Client: Which surface of the target does this antibody Fv cover?

Consultant: A mostly helical face of the Mesorhizobium toxin ParE1/3/4, rich in charged side chains, with aromatic ones among them. All structures and binding effects here are predictions from modelled interfaces, not measurements.

Client: The target is: MQLRGRKHEPVAYSLSPRAEADLERLYREGFDRFGEKQADLYALDLIRAFELLGENPGMARLRYEIEPPARIHSHRSHLIIYEEVDDLVVILRIRHACENWAERPL

The starting binder is: VH: EVQLVQSGGDLVQPGGSLRLSCAVSGFIKNNYGLTWVRQAPGRGLEWVSLILSPLLPFYADSVKGRFTISRDNSKNTLYLQMNSLRVEDTAVYYCARSGSSRSSPSPMKYWGQGTLVTVSS VL: DIQMTQSPSALSASVGDRVTITCQASQDIDKELNWYQQKPGKAPKLLIYDASNLQTGVPSRFSGGGSGTDFTFTISSLQPEDIATYYCHQSGSRPNTFGQGTKVELK

This is the structural model for those sequences.
């Protein structure tokens, strides 16, 4: 049955434990810098980007300079680092685009 | 000065439900990163749940599906709805709040006084 | 989950002694490490955040250091009011996790 019909779709992506902490950090920074309304809007915008990646995992190429290889999608001032495991997109990290992420990608 | 005043602790039977409240008062500039942490008798601290905004709740695996964190900004109050309670949920529950973004993303700077939840037959 | 291991679990020291507590993370947490003080029947109190930053209003005898997986917390000259249990806490990964605590007692 059924597994197919579960579109759920609702589970097109998941956040890694570190990506959850990254999201908290960027929300707090956005809140302090631009206020609650802008932080909420940016968080919604990020969630929609995660959903898009979940529906289109191959949008970004695999980057073999990362160990293990991962994909990177640019979203405004941040980089979303992700992988696909068993047809699920896992958001690994959310890094600031100006950060030297190559030294510590994950 | 920020103060967190907790209420709602009680003795309940396994399988029961309880709602904890945490009222935030005082001067509030950055009212985000509201967290529940629990401490079983004689044990250490365990992170339970965090809410950044109504769209961004987070839970420990041990409570997912049973606990719901929420907040009411008009009352400056944080809630933890606890359903399907188990004996191992017995603990003092603390609410806590982060400081400025220039500090760590989740240092719990402000703490409530704690409220005891006892789950037993 | 990232395990946080504190050492020692308990210690006794005299007023004026230097007290050092260590905390080891099972995975690299950069500097996302915080220290709390808890007295019996009270909520924890934040002392140190991001490994080494002293929280406003905390006496300068408290300090912290380290990065990666190995961290230290120091009381340079123990005072009677410092008798408490001290916890490290990592905030770099979900779930946030705490060390098991170090009970500091007067000798």
């Amino acid at each position: 049955m059924q597994l197919r019909g579960r579109k759920h779709e609702p589970v097109a992506y998941s956040l890694s434990p570190r990506a959850e902490a990254d999201l908290e950090r960027l929300y707090r920074e956005g809140f302090d810098r631009f206020g609650e309304k802008q932080a909420d809007l940016y968080a919604l915008d990020l969630i929609r980007a995660f959903e898009l990646l979940g529906e289109n995992p191959g949008m970004a190429r695999l980057r073999y300079e990362i160990e293990p290889p991962a994909r990177i999608h640019s979203h405004r001032s941040h980089l979303i680092i992700y992988e696909e495991v068993d047809d699920l997109v896992v958001i690994l990290r959310i890094r600031h685009a100006c950060e030297n992420w190559a030294e510590r990608p994950l | 000065e920020v103060q967190l005043v907790q209420s709602g602790g009680d003795l309940v039977q396994p399988g029961g439900s309880l709602r904890l409240s945490c009222a935030v008062s005082g001067f509030i500039k950055n009212n985000y990163g509201l967290t529940w942490v629990r401490q079983a008798p004689g044990r250490g601290l365990e992170w339970v749940s965090l809410i950044l905004s109504p769209l961004l709740p987070f839970y420990a695996d041990s409570v997912k599906g049973r606990f719901t964190i929420s907040r009411d900004n008009s009352k400056n109050t944080l809630y933890l709805q606890m359903n399907s309670l188990r004996v191992e949920d017995t603990a003092v529950y603390y609410c806590a709040r982060s400081g400025s973004s220039r500090s760590s993303p989740s240092p719990m700077k402000y703490w409530g006084q704690g409220t005891l939840v006892t789950v037993s037959s | 989950d990232i395990q946080m291991t504190q050492s020692p679990s308990a210690l006794s020291a005299s007023v004026g002694d230097r007290v050092t507590i260590t905390c080891q993370a099972s995975q690299d947490i950069d500097k996302e490490l915080n220290w709390y003080q808890q007295k019996p029947g009270k909520a924890p109190k934040l002392l140190i955040y991001d490994a080494s930053n002293l929280q406003t209003g905390v006496p300068s005898r408290f300090s912290g250091g380290g990065s990666g997986t190995d961290f230290t917390f120091t009381i340079s000259s123990l005072q009677p009011e410092d008798i408490a249990t001290y916890y490290c806490h990592q905030s770099g990964s979900r779930p946030n996790t705490f060390g098991q605590g170090t009970k500091v007692e007067l000798k």

Consultant: Numbering is sequential along each chain. I label binder residues heavy or light; the rest are the target's. Each mutant is compared with the parent sequence, the best design so far.

Client: What is the consequence of heavy isoleucine 28 to threonine, tyrosine 32 to glycine and serine 106 to leucine?

Consultant: Enhanced predicted binding, so this becomes the parent sequence. In CDR-H1, heavy Gly32 gives up the tyrosine's packing against Arg28 and Phe31 and its hydrogen bond to Asp32, but heavy Gly33 and Ser98 gain hydrogen bonds to Arg28. In CDR-H3, heavy Leu106 rests against Glu24 and Arg25, whereas serine made only glancing contact. Heavy position 28 makes no lasting contact either way. A closer fit around Arg28 may help, though no mutation is isolated.

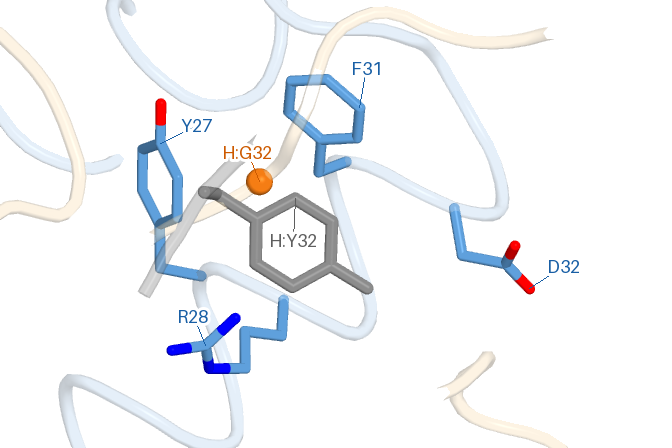
Heavy tyrosine 32 to glycine beside Tyr27, Arg28, Phe31 and Asp32, with the old side chain gray, the new orange and target residues blue. The close-ups each come from a single predicted structure, whose polar contacts are dashed; the discussion ignores those that don't recur across predictions.

Client: With heavy asparagine 31 to histidine, serine 103 to threonine and serine 104 to tyrosine, is the complex more or less stable?

Consultant: Much less stable, as modelled. Heavy Tyr104 reaches Asp40 and hydrogen-bonds to it, where serine had no partner, while heavy His31 and Thr103 engage nothing. Heavy Gly33 and Ser98 lose contacts with Arg28, and heavy Leu55 leaves Leu44.

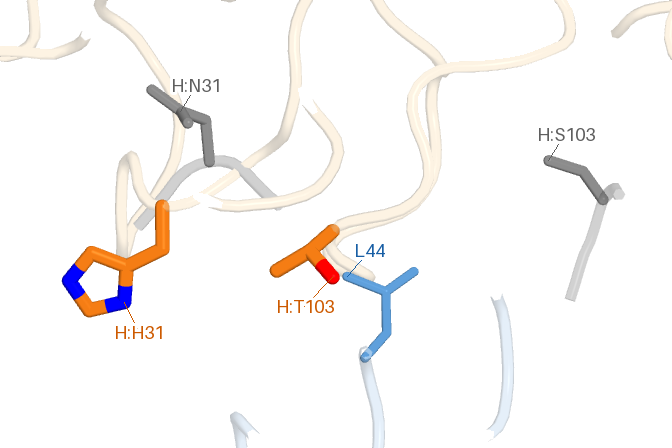
Heavy asparagine 31 to histidine and serine 103 to threonine, with Leu44 drawn and the old binder overlaid on the new pose.

Client: Do heavy asparagine 31 to histidine and serine 104 to tyrosine, plus light serine 91 to glycine, hold the target more firmly?

Consultant: No, less firmly, the predictions say. Heavy His31 leans on Phe31, which asparagine only brushed, heavy Tyr104 finds no partner, and light position 91 stays marginal. Heavy Leu106 gains a backbone hydrogen bond to Arg28, but heavy Gly33 and Ser98 lose their bonds to it.

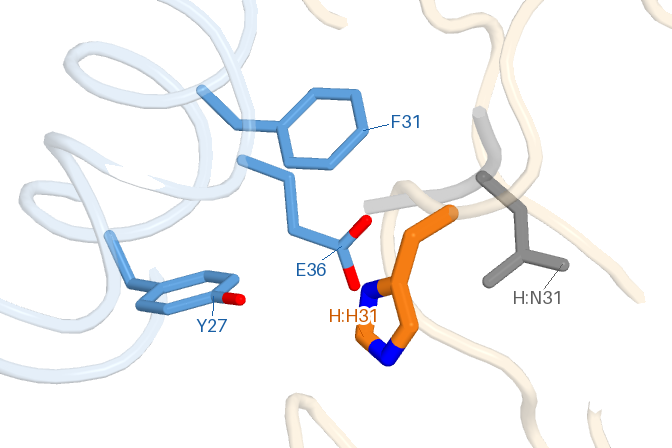
Heavy asparagine 31 to histidine near Tyr27, Phe31 and Glu36.

Client: Do heavy serine 103 to threonine and serine 104 to tyrosine make the better binder?

Consultant: No, it is predicted to be worse. Heavy Thr103 stays clear of the target and heavy Tyr104 bonds to Asp40, with the binder in a different pose. The large ring may be hard to accommodate in the original arrangement.

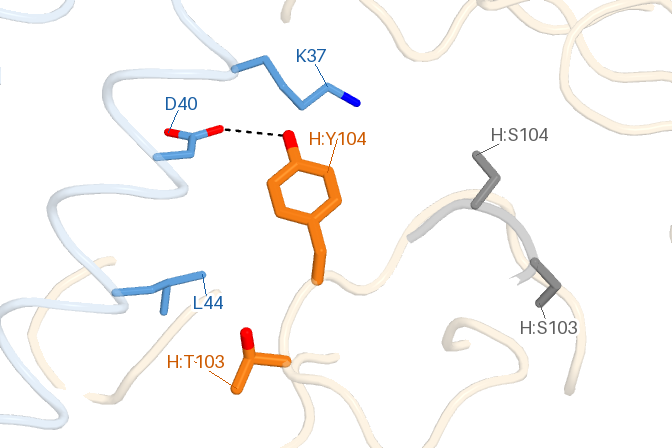
Heavy serine 103 to threonine and serine 104 to tyrosine, with Lys37, Asp40 and Leu44 drawn and the old binder overlaid on the new pose.

Client: Which way does binding move with heavy asparagine 31 to histidine and serine 103 to threonine?

Consultant: Upward in the predictions, making this the parent sequence. The mutated residues' contacts don't explain it: heavy His31 still only grazes Phe31, and heavy Thr103 touches nothing. Heavy Ser101 gains a backbone hydrogen bond to Asp32, although heavy Arg97 nears the like-charged Arg28. The same pair fares much worse with heavy Tyr104, which implicates that tyrosine.

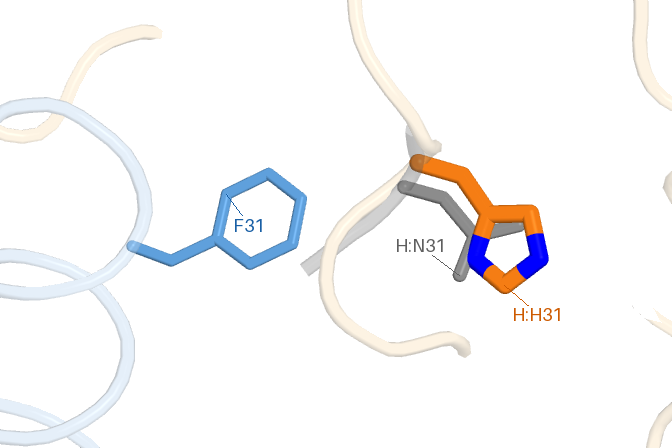
Heavy asparagine 31 to histidine beside Phe31.

Client: Do heavy glycine 33 to phenylalanine and leucine 106 to tryptophan, with light arginine 94 to lysine, cost us anything?

Consultant: Yes, a great deal of predicted binding. Heavy Phe33 trades a backbone hydrogen bond to Arg28 for packing against Tyr27, Arg28 and Phe31. Heavy Trp106 shifts from Glu24 toward Arg28 and Glu29, while light Lys94 keeps the salt bridge to Glu24. The rings may crowd the helix, since heavy Asn30 and Leu52 also lose hydrogen bonds to Glu36 and Tyr27.

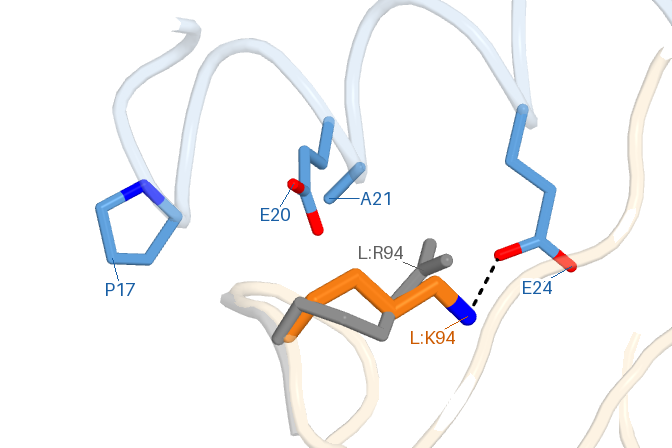
Light arginine 94 to lysine near Pro17, Glu20, Ala21 and Glu24.

Client: Summarise the effect of heavy leucine 52 to histidine and glycine 99 to alanine, with light arginine 94 to asparagine.

Consultant: Sharply reduced predicted binding, with no reliable pose to inspect. In the parent sequence, heavy Leu52 in CDR-H2 lies against Glu24 and Tyr27, and heavy Gly99 skims Asp32. Light Arg94 in CDR-L3 pairs with Glu24, a salt bridge that neutral asparagine cannot make.

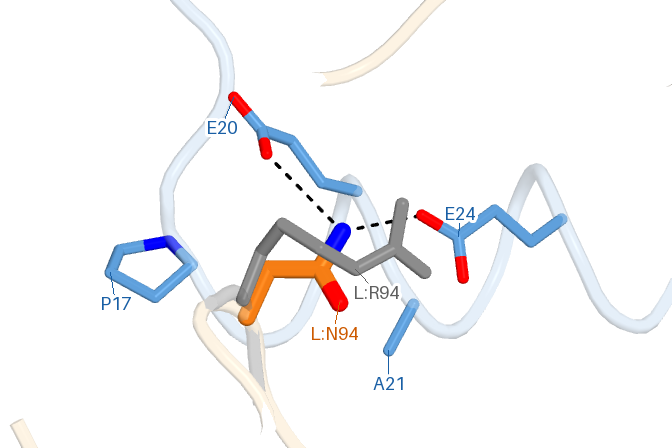
Light arginine 94 to asparagine, with Pro17, Glu20, Ala21 and Glu24.

Client: How stable is the complex with heavy glycine 32 to aspartate and leucine 34 to phenylalanine, plus light aspartate 28 to arginine?

Consultant: Less stable, by prediction. Heavy Asp32 replaces a backbone hydrogen bond to Arg28 with a salt bridge, but sits near the target's own Asp32. Light Arg28 faces Arg104, turning a salt bridge into likely repulsion. Heavy Phe34 loses the leucine's faint contact with the target's Arg28.

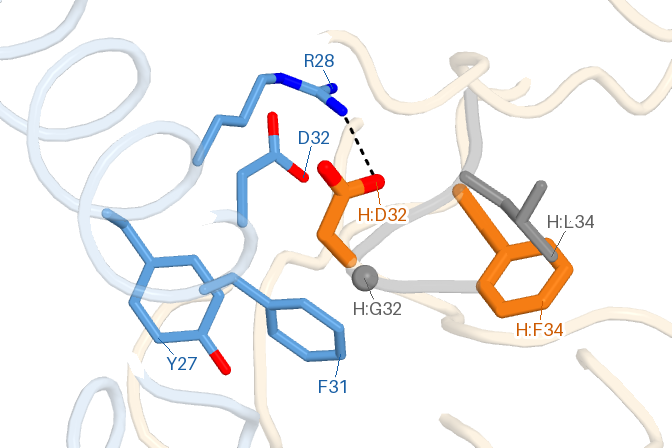
Heavy glycine 32 to aspartate and leucine 34 to phenylalanine near Tyr27, Arg28, Phe31 and Asp32.

Client: Is the grip firmer with heavy leucine 56 to phenylalanine and serine 101 to glycine, plus light serine 93 to glycine?

Consultant: No, it is expected to be looser. Heavy Phe56 extends beyond Tyr27 to Asp40, Ala43, Leu44 and Ile47, and light position 93 remains peripheral. Heavy Gly101, however, loses the serine's hydrogen bonds to Asp32, and bonds to Tyr27, Arg28 and Glu36 go too. The wider packing apparently cannot compensate.

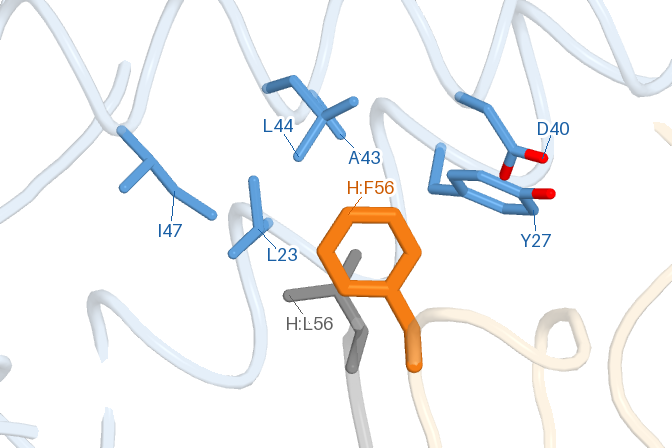
Heavy leucine 56 to phenylalanine among Leu23, Tyr27, Asp40, Ala43, Leu44 and Ile47.

Client: Do heavy leucine 50 to asparagine and leucine 106 to glutamine, with light arginine 94 to glycine, give a better binder?

Consultant: No, a far worse one in the predictions. All three original side chains meet Glu24. Heavy Asn50 offers a hydrogen bond in place of packing, heavy Gln106 disengages, and light Gly94 keeps only its backbone bond to Pro17. Glu24 probably benefits from both nonpolar cover and a positive partner.

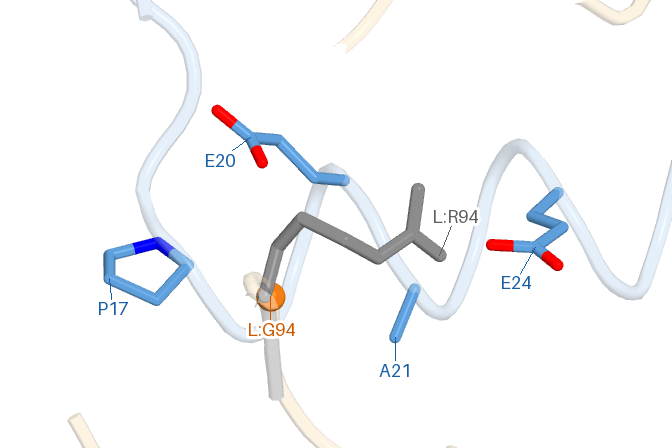
Light arginine 94 to glycine near Pro17, Glu20, Ala21 and Glu24.

Client: In which direction do heavy leucine 52 to phenylalanine, light serine 91 to arginine and light serine 93 to aspartate take binding?

Consultant: Steeply downward, as computed, and the pose is too uncertain to read. Both light serines lie just within reach of Ala21, and heavy Leu52 fits against Glu24 and Tyr27. Larger residues may lack room, but that is conjecture.

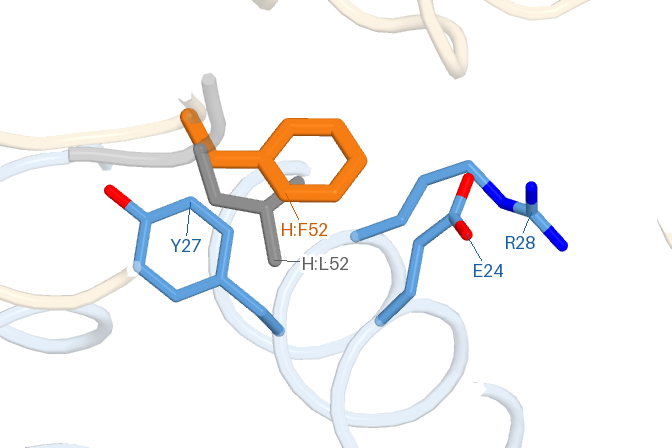
Heavy leucine 52 to phenylalanine, with Glu24, Tyr27 and Arg28.

Client: Is there a cost to heavy serine 101 to tyrosine with light serine 93 to glutamate?

Consultant: Yes, predicted binding falls. Heavy Tyr101 merely brushes Asp32, which the small serine hydrogen-bonded. Light Glu93 gains a salt bridge to Arg18, but light Gln27 loses its bond there and light Arg94 its packing against Pro17.

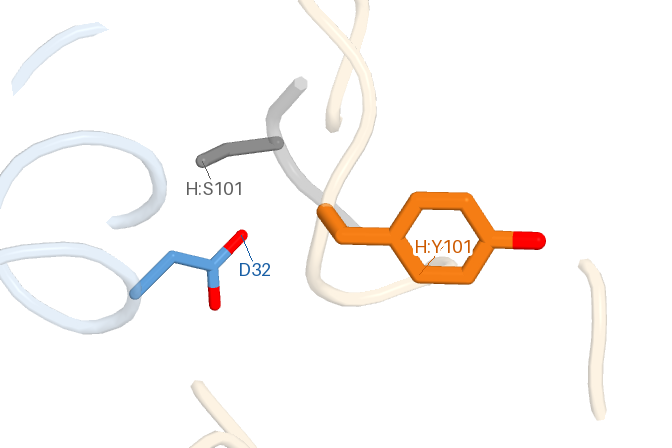
Heavy serine 101 to tyrosine near Asp32, with the old binder overlaid on the new pose.

Client: What follows from heavy asparagine 30 to threonine and serine 101 to tryptophan, plus light serine 91 to tyrosine?

Consultant: Greatly reduced binding is predicted. Heavy Thr30 loses the hydrogen bond to Glu36 and most contact with Phe31. Heavy Trp101 lies across Arg28, Glu29 and Asp32 without the serine's hydrogen bonds, and light Tyr91 still only skims Ala21. Bulk seems a poor substitute for these polar contacts.

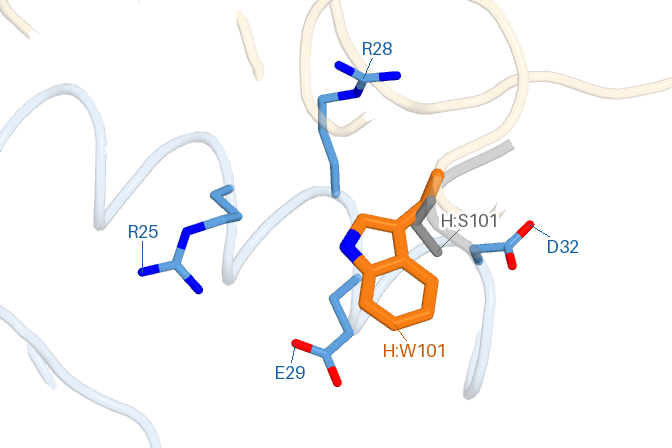
Heavy serine 101 to tryptophan near Arg25, Arg28, Glu29 and Asp32.

Client: Would heavy serine 101 to histidine with light serine 93 to leucine make the complex more or less stable?

Consultant: Less stable in the model. Heavy His101 keeps the backbone bond to Asp32 but not the side-chain one. Light Leu93 settles against Pro17 and Arg18, apparently at the expense of light Arg94's packing and light Gln27's hydrogen bond, much as with glutamate.

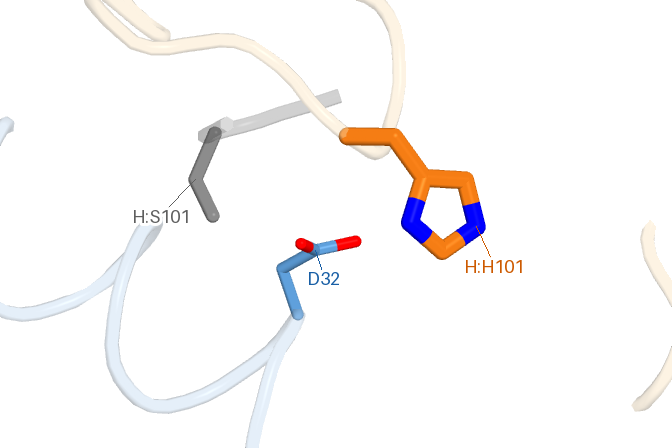
Heavy serine 101 to histidine near Asp32, with the old binder overlaid on the new pose.

Client: Is the target held more firmly with heavy leucine 52 to asparagine and leucine 106 to tyrosine?

Consultant: No, far less firmly by prediction, and no dependable pose emerges. Both leucines cover Glu24 in the parent sequence. Every mutant replacing heavy Leu52 lacks a convincing pose, suggesting that its shape matters, though it never changes alone.

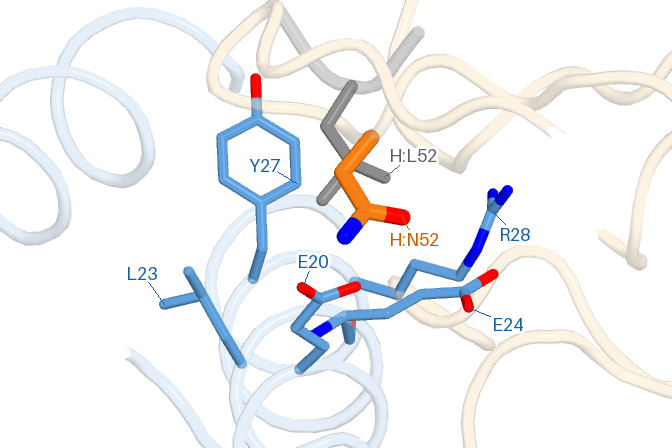
Heavy leucine 52 to asparagine, overlaid on the parent sequence's pose, with Glu24, Tyr27 and Arg28.

Client: Is heavy glycine 32 to proline with light aspartate 28 to glutamate the better binder?

Consultant: No, it is predicted to be worse. Heavy Pro32 meets Phe31 but loses the backbone bond to Arg28, perhaps because proline restricts the loop. Light Glu28 keeps its charge yet loses the salt bridge to Arg104, so length may matter too.

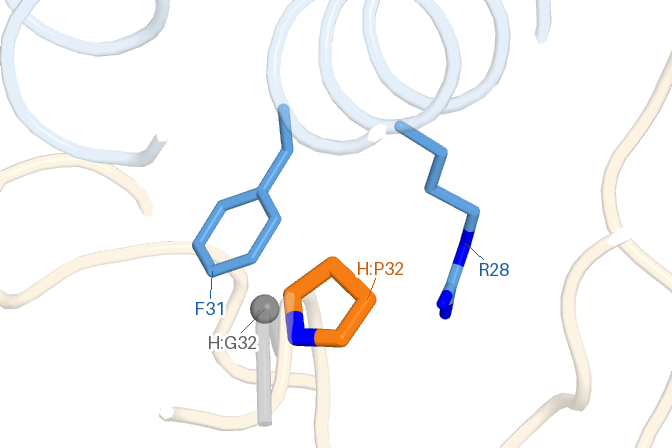
Heavy glycine 32 to proline beside Arg28 and Phe31.

Client: Which design comes out best overall?

Consultant: The one carrying heavy Thr28, His31, Gly32, Thr103 and Leu106, predicted to bind far better than the start, with a confidently modelled interface: VH: EVQLVQSGGDLVQPGGSLRLSCAVSGFTKNHGGLTWVRQAPGRGLEWVSLILSPLLPFYADSVKGRFTISRDNSKNTLYLQMNSLRVEDTAVYYCARSGSSRTSPLPMKYWGQGTLVTVSS VL: DIQMTQSPSALSASVGDRVTITCQASQDIDKELNWYQQKPGKAPKLLIYDASNLQTGVPSRFSGGGSGTDFTFTISSLQPEDIATYYCHQSGSRPNTFGQGTKVELK

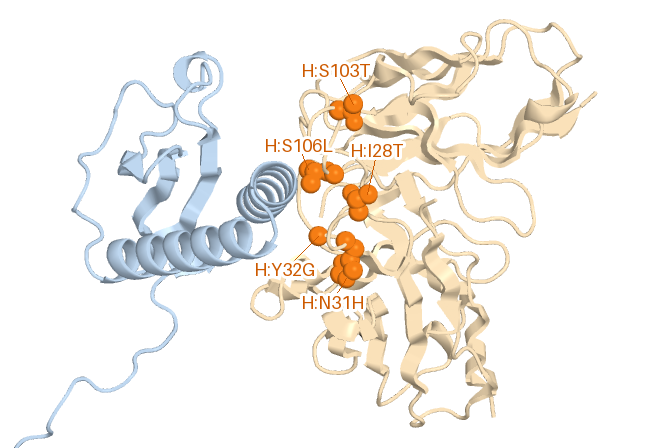
The final complex, with the target pale blue, the binder pale orange and side chains that differ from the start as orange spheres.

Client: So what does this target want from a binder?

Consultant: The predictions favor close hydrogen bonding to Arg28, from heavy Gly32, Gly33, Ser98 and Pro105. They favor leucines at heavy 50, 52 and 106 over Glu24, Arg25 and Tyr27, a small hydroxyl at heavy 101 for Asp32, and heavy Asn30 for Glu36. The light chain supplies complementary charges: Arg94 for Glu24, Glu32 for Arg25, and Asp28 and Asp30 for Arg104.

They disfavor tyrosine at heavy 104. Less certainly, since the mutations come in groups, they disfavor rings at heavy 33, 52, 101 and 106, larger residues at light 93, and a positive charge facing Arg104. New contacts seldom seem to repay disturbing the existing hydrogen bonds.